A minibinder for the helical face of a CAT RNA binding domain

A leucine stands out from one helix of the target, the CAT RNA binding domain-containing protein of Corynebacterium, where a nonpolar strip meets a pair of aspartates. A helical minibinder of 77 residues was designed to cover this strip.

Target sequence: MKIVRVLNNNVVLATRDDGGEVVLTGWGLGFGKKAGQPVDKSKVKQVFVPEHGRNVDNMGSLLASLDLDYVDLATNLVDGVAGALIPHPESATVIALADHIQMSIKGRA

Starting binder sequence: PSSAEEFFRKLLLQFIYAFKKPRSDGDDFEETFDEFFDRMEKRVAKSNDPFAIRFVKKLKDAFKANLDLIKRLVKRQ

Here is the predicted structure of the unmutated complex.
């Protein structure tokens, strides 16, 4: 995978070997990196594939605006329920859930 | 999102909202979590809906597996 754009230190837009664009998250994944460089696969925590016909840049911007701990929590909850009940959860569902959890918890005070 | 995904998201947000509210002193976060899911499990058992029963069971297990992360995020507030 090669970096198309660094969105922040932890979020990058990349192309897979088949040419598909994805958003990658991981601690330090984008730090010190530039477009065209290979992705450090050891730092990749998650791969977010846009739904068919969706704008990968919008998905990347949303992920870059979120604290990745909330993304991790949302992913774990969705994966825990997935299977026969939600066989192929959309990336947008995980991201929307992460945003709602973040807004709810950070709004406690 | 599908109706199953929307149901899951709404149930999760009800849990997060219930946890946001101040509790009496001495309340354990795990006790609040157990109270929420005990109520939910009783409600879905009355519905006799096998999808709802499985959904609540899986969600409860997923929350239990992530309790340390949830506690850390709430405390960081």
């Amino acid at each position: 995978m090669k970096i198309v754009r660094v969105l922040n230190n932890n979020v990058v837009l990349a192309t897979r070997d088949d040419g598909g664009e994805v958003v990658l998250t991981g601690w330090g994944l984008g730090f010190g990196k530039k477009a065209g460089q290979p992705v450090d696969k050891s730092k990749v925590k998650q791969v977010f594939v846009p739904e068919h016909g969706r704008n990968v840049d919008n998905m990347g911007s949303l992920l870059a605006s979120l604290d990745l701990d909330y993304v991790d929590l949302a992913t774990n909850l969705v994966d825990g329920v997935a299977g026969a009940l939600i066989p192929h959860p959309e990336s947008a569902t995980v991201i929307a859930l992460a945003d709602h959890i973040q807004m709810s918890i950070k709004g406690r005070a | 999102p599908s109706s199953a995904e929307e149901f899951f998201r709404k149930l999760l947000l009800q849990f997060i909202y219930a946890f946001k509210k101040p509790r009496s002193d001495g309340d354990d976060f795990e006790e609040t979590f157990d109270e929420f899911f005990d109520r939910m499990e009783k409600r879905v058992a009355k519905s006799n809906d096998p999808f709802a029963i499985r959904f609540v069971k899986k969600l409860k297990d997923a929350f239990k597996a992530n309790l340390d992360l949830i506690k850390r995020l709430v405390k960081r507030q």

That leucine, target Leu73, lay beneath the binder's third helix, which ran from target Asp67 and Asp69 past Leu77 to Val81 and Leu85. The binder's first helix lay alongside, reaching from target Ile86 to His100. All structures and effects on binding were computed, and none was measured. Each mutant carried one or two swaps in the binder and was compared with the parent sequence, the best design up to that point.

The p.Lys20Asp/p.Arg76His mutant changed two basic residues. Loop residue Lys20 had rested on target Ser104 and hydrogen-bonded to its backbone, while Arg76, in the third helix, had formed salt bridges with target Asp67 and Asp69. The mutant was predicted to bind less strongly. Asp20 paired with target Arg108, but His76 found no steady partner. One new salt bridge may not have made up for the lost contacts, although the two swaps could not be judged separately.

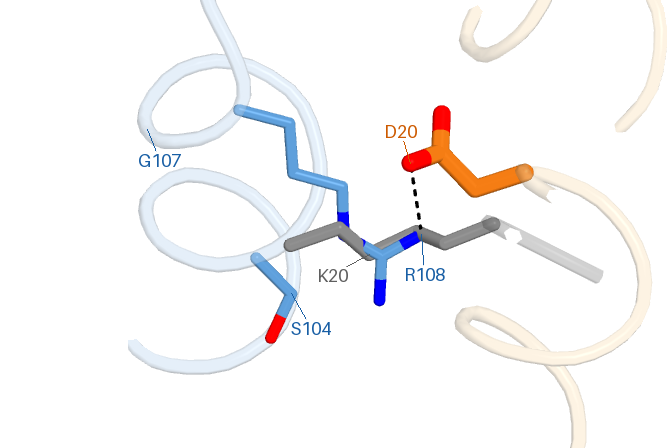
The p.Lys20Asp swap near target Ser104, Gly107 and Arg108, with the old side chain gray, the new one orange and target residues blue. Dashes in these pictures mark polar contacts in a single prediction; the text goes by what most predictions agree on, which may be fewer bonds.

In p.Leu73Ala, the binder's own Leu73, a third-helix residue lying against target Asp69, Tyr70 and Leu73, was cut back to a methyl group. The mutant was predicted to lose much of its affinity. It could not be placed on the target with confidence. Alanine was presumably too short to cover this patch.

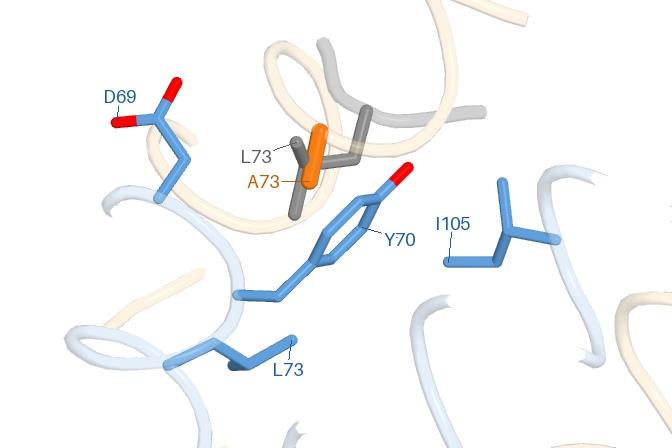
The p.Leu73Ala swap beside target Asp69, Tyr70, Leu73 and Ile105.

The p.Lys58Leu/p.Leu73Ile mutant combined an isomer of that leucine with a swap earlier in the helix, where Lys58 had lain across target Val81 and Leu85. It was modelled as a looser binder than the parent sequence. Leu58 touched target Ala84 and Leu85, and Ile73 added target Ile105 to the leucine's contacts. Binder Ala4 also reached target Ile86, and binder Gln77 hydrogen-bonded to target Tyr70. These gains did not explain the decline.

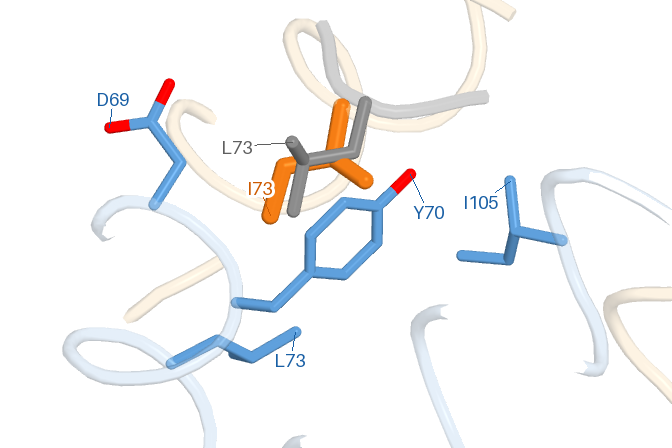
The p.Leu73Ile swap among target Asp69, Tyr70, Leu73 and Ile105.

The p.Asn66Tyr swap replaced a mid-helix asparagine that had touched target Leu73 and hydrogen-bonded to target Asn76. The mutant showed sharply reduced predicted binding. No dependable arrangement of the complex emerged. The aromatic ring was probably too bulky for a place where a compact amide had supplied both packing and a hydrogen bond.

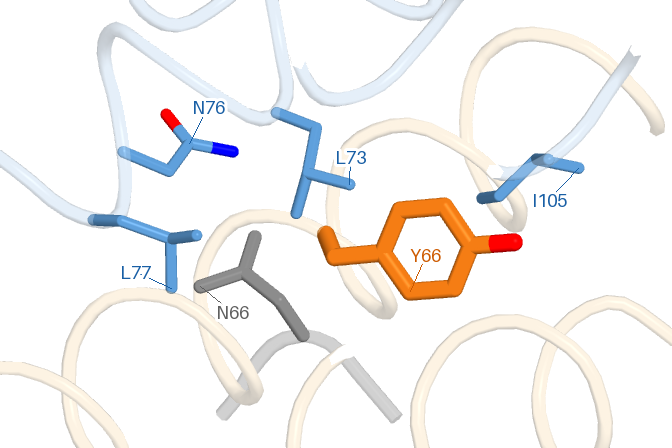
The p.Asn66Tyr mutant laid onto the parent's pose, near target Leu73, Asn76, Leu77 and Ile105.

With p.Leu73Glu, an acid replaced the binder leucine that met target Asp69, Tyr70 and Leu73. The predicted change in binding was a large decrease. The binder's position became uncertain. A carboxylate here would be costly to bury and would probably be repelled by target Asp69.

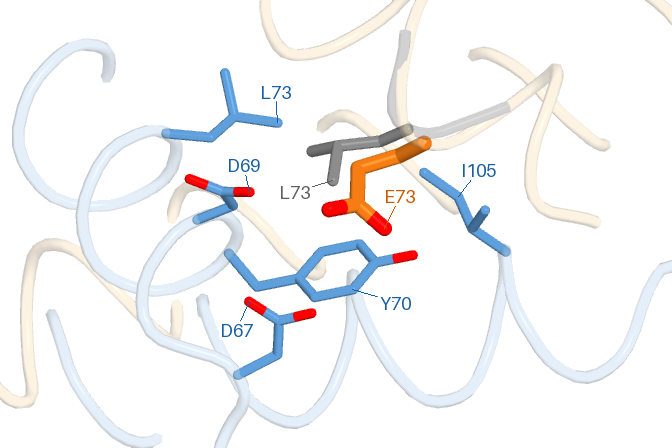
The p.Leu73Glu mutant laid onto the parent's pose, near target Asp67, Asp69, Tyr70, Leu73 and Ile105.

The p.Phe8Met/p.Leu73Tyr mutant paired a ring at that same position with a swap in the first helix, where Phe8 had nestled among target Leu77, Val78, Val81, Ile86 and Leu97. It was computed to bind far less strongly. No reliable complex was obtained. Tyrosine may have crowded its site, or flexible methionine may have packed poorly, but neither was tested alone.

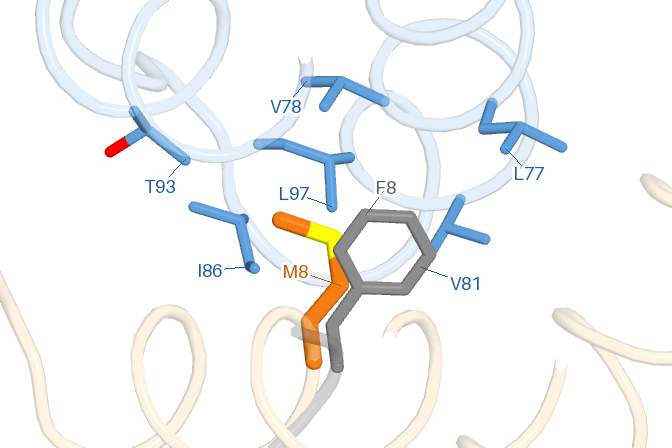
The p.Phe8Met swap among target Leu77, Val78, Val81, Ile86, Thr93 and Leu97.

The p.Lys58Glu swap reversed the charge of the binder side chain lying over target Val81 and Leu85. The mutant was expected to lose affinity. Glu58 touched the same two residues, so the contacts offered no explanation. Its shorter stem may have brought a charge too close to this nonpolar surface.

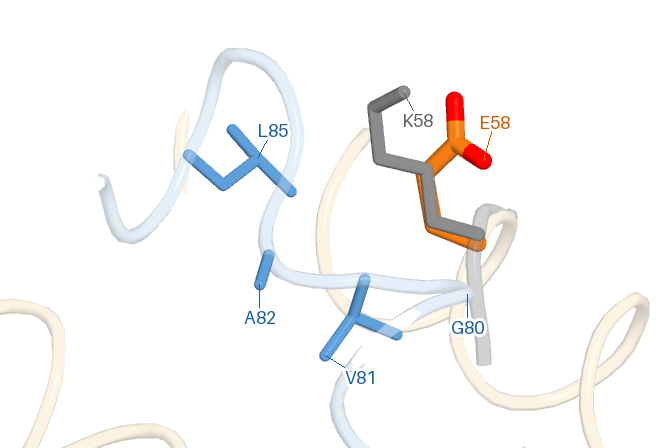
The p.Lys58Glu swap beside target Gly80, Val81, Ala82 and Leu85.

The p.Leu73Ile swap was then made alone, reshaping the binder residue that faced target Asp69, Tyr70 and Leu73. This mutant was predicted to be a looser binder than the parent sequence. Ile73 kept those partners and reached target Ile105, while binder Arg54 lost touch with target Leu85. Branching next to the backbone perhaps suited the helix or the fit less well. This swap could also have accounted for the decline of the earlier mutant that contained it.

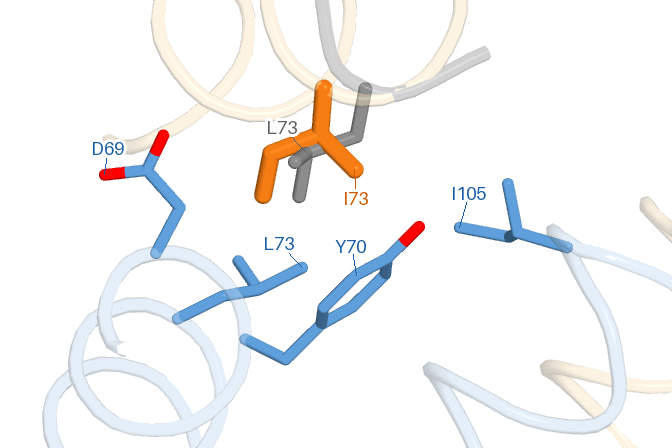
The single p.Leu73Ile swap beside target Asp69, Tyr70, Leu73 and Ile105.

In p.Lys58Val, a short, branched residue replaced the lysine on target Val81 and Leu85. The mutant showed reduced computed binding. Val58 kept both contacts and added target Ala84, but binder Phe51, Leu59 and Ala62 lost their contacts with target Leu85, Val81 and Leu77, respectively. Valine, a poor helix former, may have disturbed the seating of the helix.

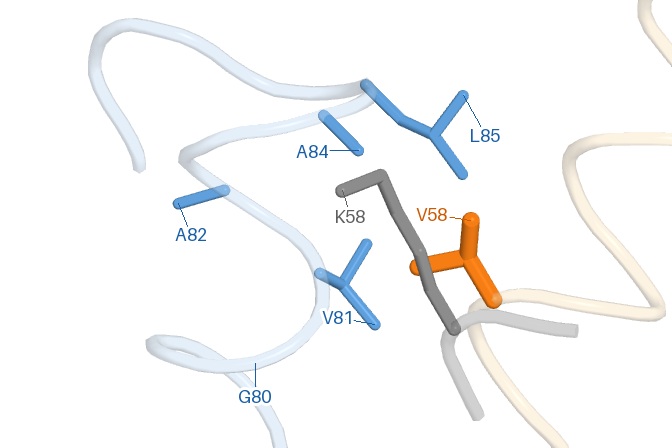
The p.Lys58Val swap near target Gly80, Val81, Ala82, Ala84 and Leu85.

The p.Ala62Met swap lengthened a third-helix residue that had sat against target Leu77 and Gly80. The computed effect was a steep fall in binding. The mutant adopted no convincing position on the target. Alanine facing glycine lets helices approach closely, and methionine probably held them apart.

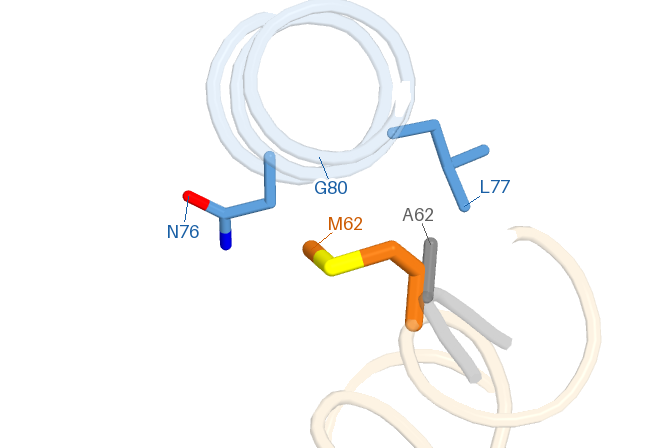
The p.Ala62Met swap opposite target Asn76, Leu77 and Gly80.

In the first helix, p.Leu13Ser replaced a leucine that had leaned on target His100. The mutant was expected to bind about as strongly as the parent sequence, which was retained. Ser13 hydrogen-bonded to the histidine. Binder Ile16 gained contact with target Ser104 and binder Lys20 bonded to the backbone of target Ile105, while binder Arg54 left target Leu85. Polar contact apparently substituted for nonpolar packing here.

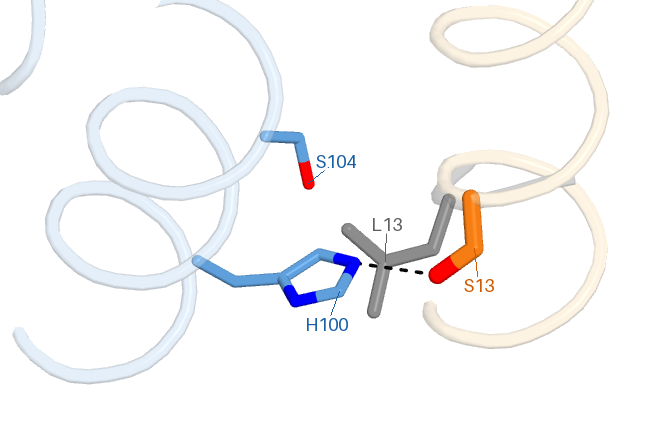
The p.Leu13Ser swap near target His100 and Ser104.

The p.Ile16Ala/p.Lys58Leu mutant altered both contacting helices. Ile16 had only grazed target Ser104 and Ile105, whereas Lys58 had covered target Val81 and Leu85. The mutant was predicted to gain affinity and became the parent sequence. Ala16 settled against target His100 and Ile101 and made a backbone hydrogen bond to target Ser104, while Leu58 kept the lysine's partners. Alanine may have let the first helix sit closer, and leucine may have offered uncharged packing without valine's helix penalty. Neither swap was isolated, so the credit belonged to the pair.

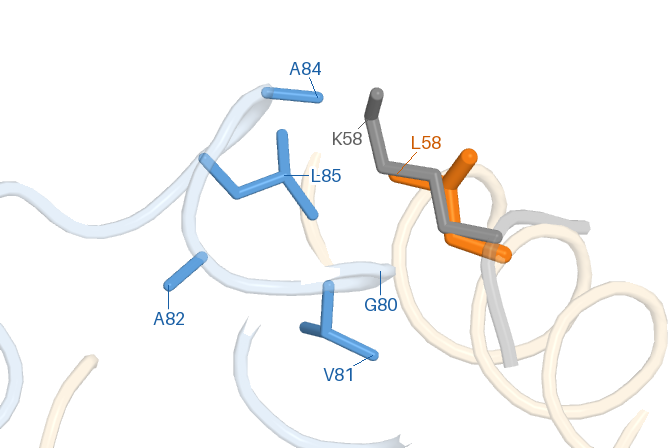
The p.Lys58Leu swap beside target Gly80, Val81, Ala82, Ala84 and Leu85.

On this background, p.Lys20Tyr replaced the loop lysine resting on target Ser104. The mutant was modelled as a much looser binder than the parent sequence. Tyr20 still touched the serine, leaving the loss unexplained by its contacts. A rigid ring may have suited the loop less well than a flexible chain.

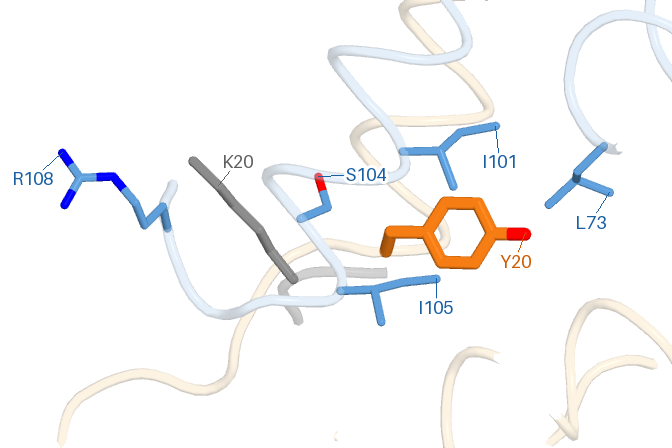
The p.Lys20Tyr swap with target Leu73, Ile101, Ser104, Ile105 and Arg108.

The p.Val74Leu swap enlarged a residue late in the third helix that had just brushed target Ile105 and Arg108. Modelled binding was essentially unchanged, and the swap was not kept. Leu74 packed against target Ile105, but binder Phe19 lost a backbone hydrogen bond to target Arg108. The two effects may have cancelled.

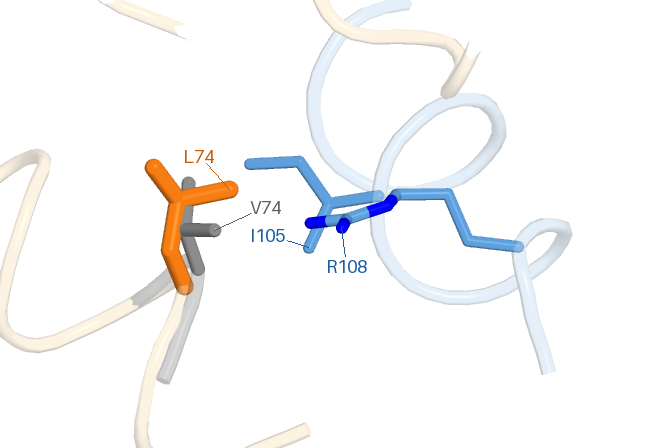
The p.Val74Leu swap near target Ile105 and Arg108.

The p.Phe8Leu swap removed a first-helix ring that, in the current parent sequence, touched target Val78, Val81, Ile86 and Thr93. The predicted change in binding was an increase, and this mutant became the parent sequence. Leu8 touched only target Val81 and Ile86. Binder Leu58 also lost contact with target Leu85, as did binder Leu69 with target Asp69. The thinner contacts did not explain the gain, though leucine may have fitted with less strain.

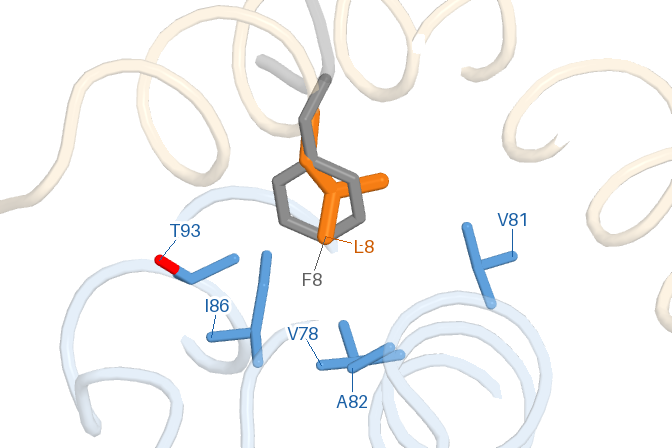
The p.Phe8Leu swap among target Val78, Val81, Ala82, Ile86 and Thr93.

The p.Lys20Tyr/p.Phe33Leu mutant changed the lysine on target Ser104 together with a second-helix residue that had no lasting target contact. It was predicted to bind far less strongly and was set aside. Tyr20 touched target Ser104 and Arg108, and Leu33 stayed clear of the target. Binder Phe63 gained target Leu77, but binder Phe15, Ala16 and Phe55 lost target Leu77, Ile101 and Ile86, respectively. Given its earlier effect alone, the tyrosine was the likelier cause.

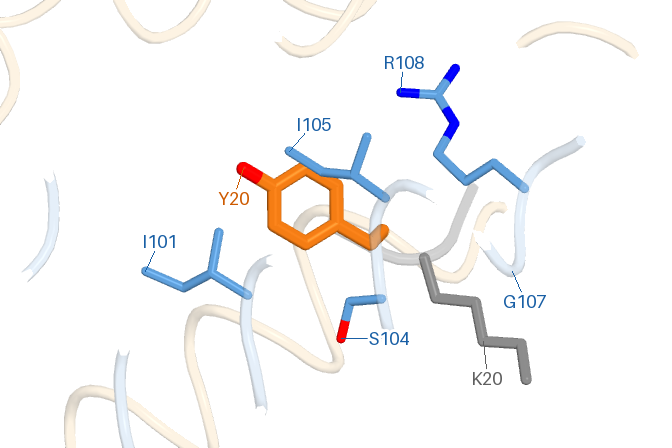
The p.Lys20Tyr swap near target Ile101, Ser104, Ile105, Gly107 and Arg108.

The best design was therefore p.Phe8Leu/p.Ile16Ala/p.Lys58Leu. It was predicted to bind far better than the starting design, with a confidently modelled interface.

Final binder sequence: PSSAEEFLRKLLLQFAYAFKKPRSDGDDFEETFDEFFDRMEKRVAKSNDPFAIRFVKLLKDAFKANLDLIKRLVKRQ

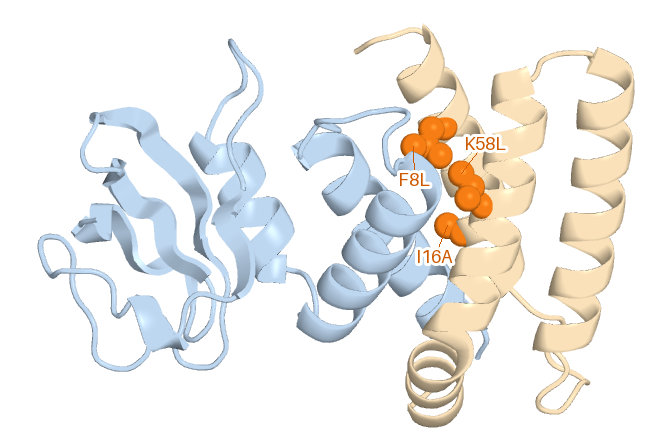
The final complex, with the target pale blue, the binder pale orange and side chains that differ from the start as orange spheres.

The predictions favored close, moderately sized nonpolar packing along this target's helices. At binder position 73 they preferred leucine against target Tyr70 and Leu73, and at position 8 leucine against target Val81 and Ile86. They favored alanine at position 62, opposite target Leu77 and Gly80, and, as a pair, alanine at 16 against target His100 and Ile101 with leucine at 58 over target Val81. The best model also kept polar support, with binder Asn66 bonded to target Asn76, binder Arg76 paired with target Asp67 and Asp69, and binder Lys20 on target Ser104. Positions 13 and 74 tolerated the swaps tried. The predictions argued against bulk at positions 62 and 66, tyrosine at 20, glutamate or valine at 58, and alanine, glutamate or isoleucine at 73.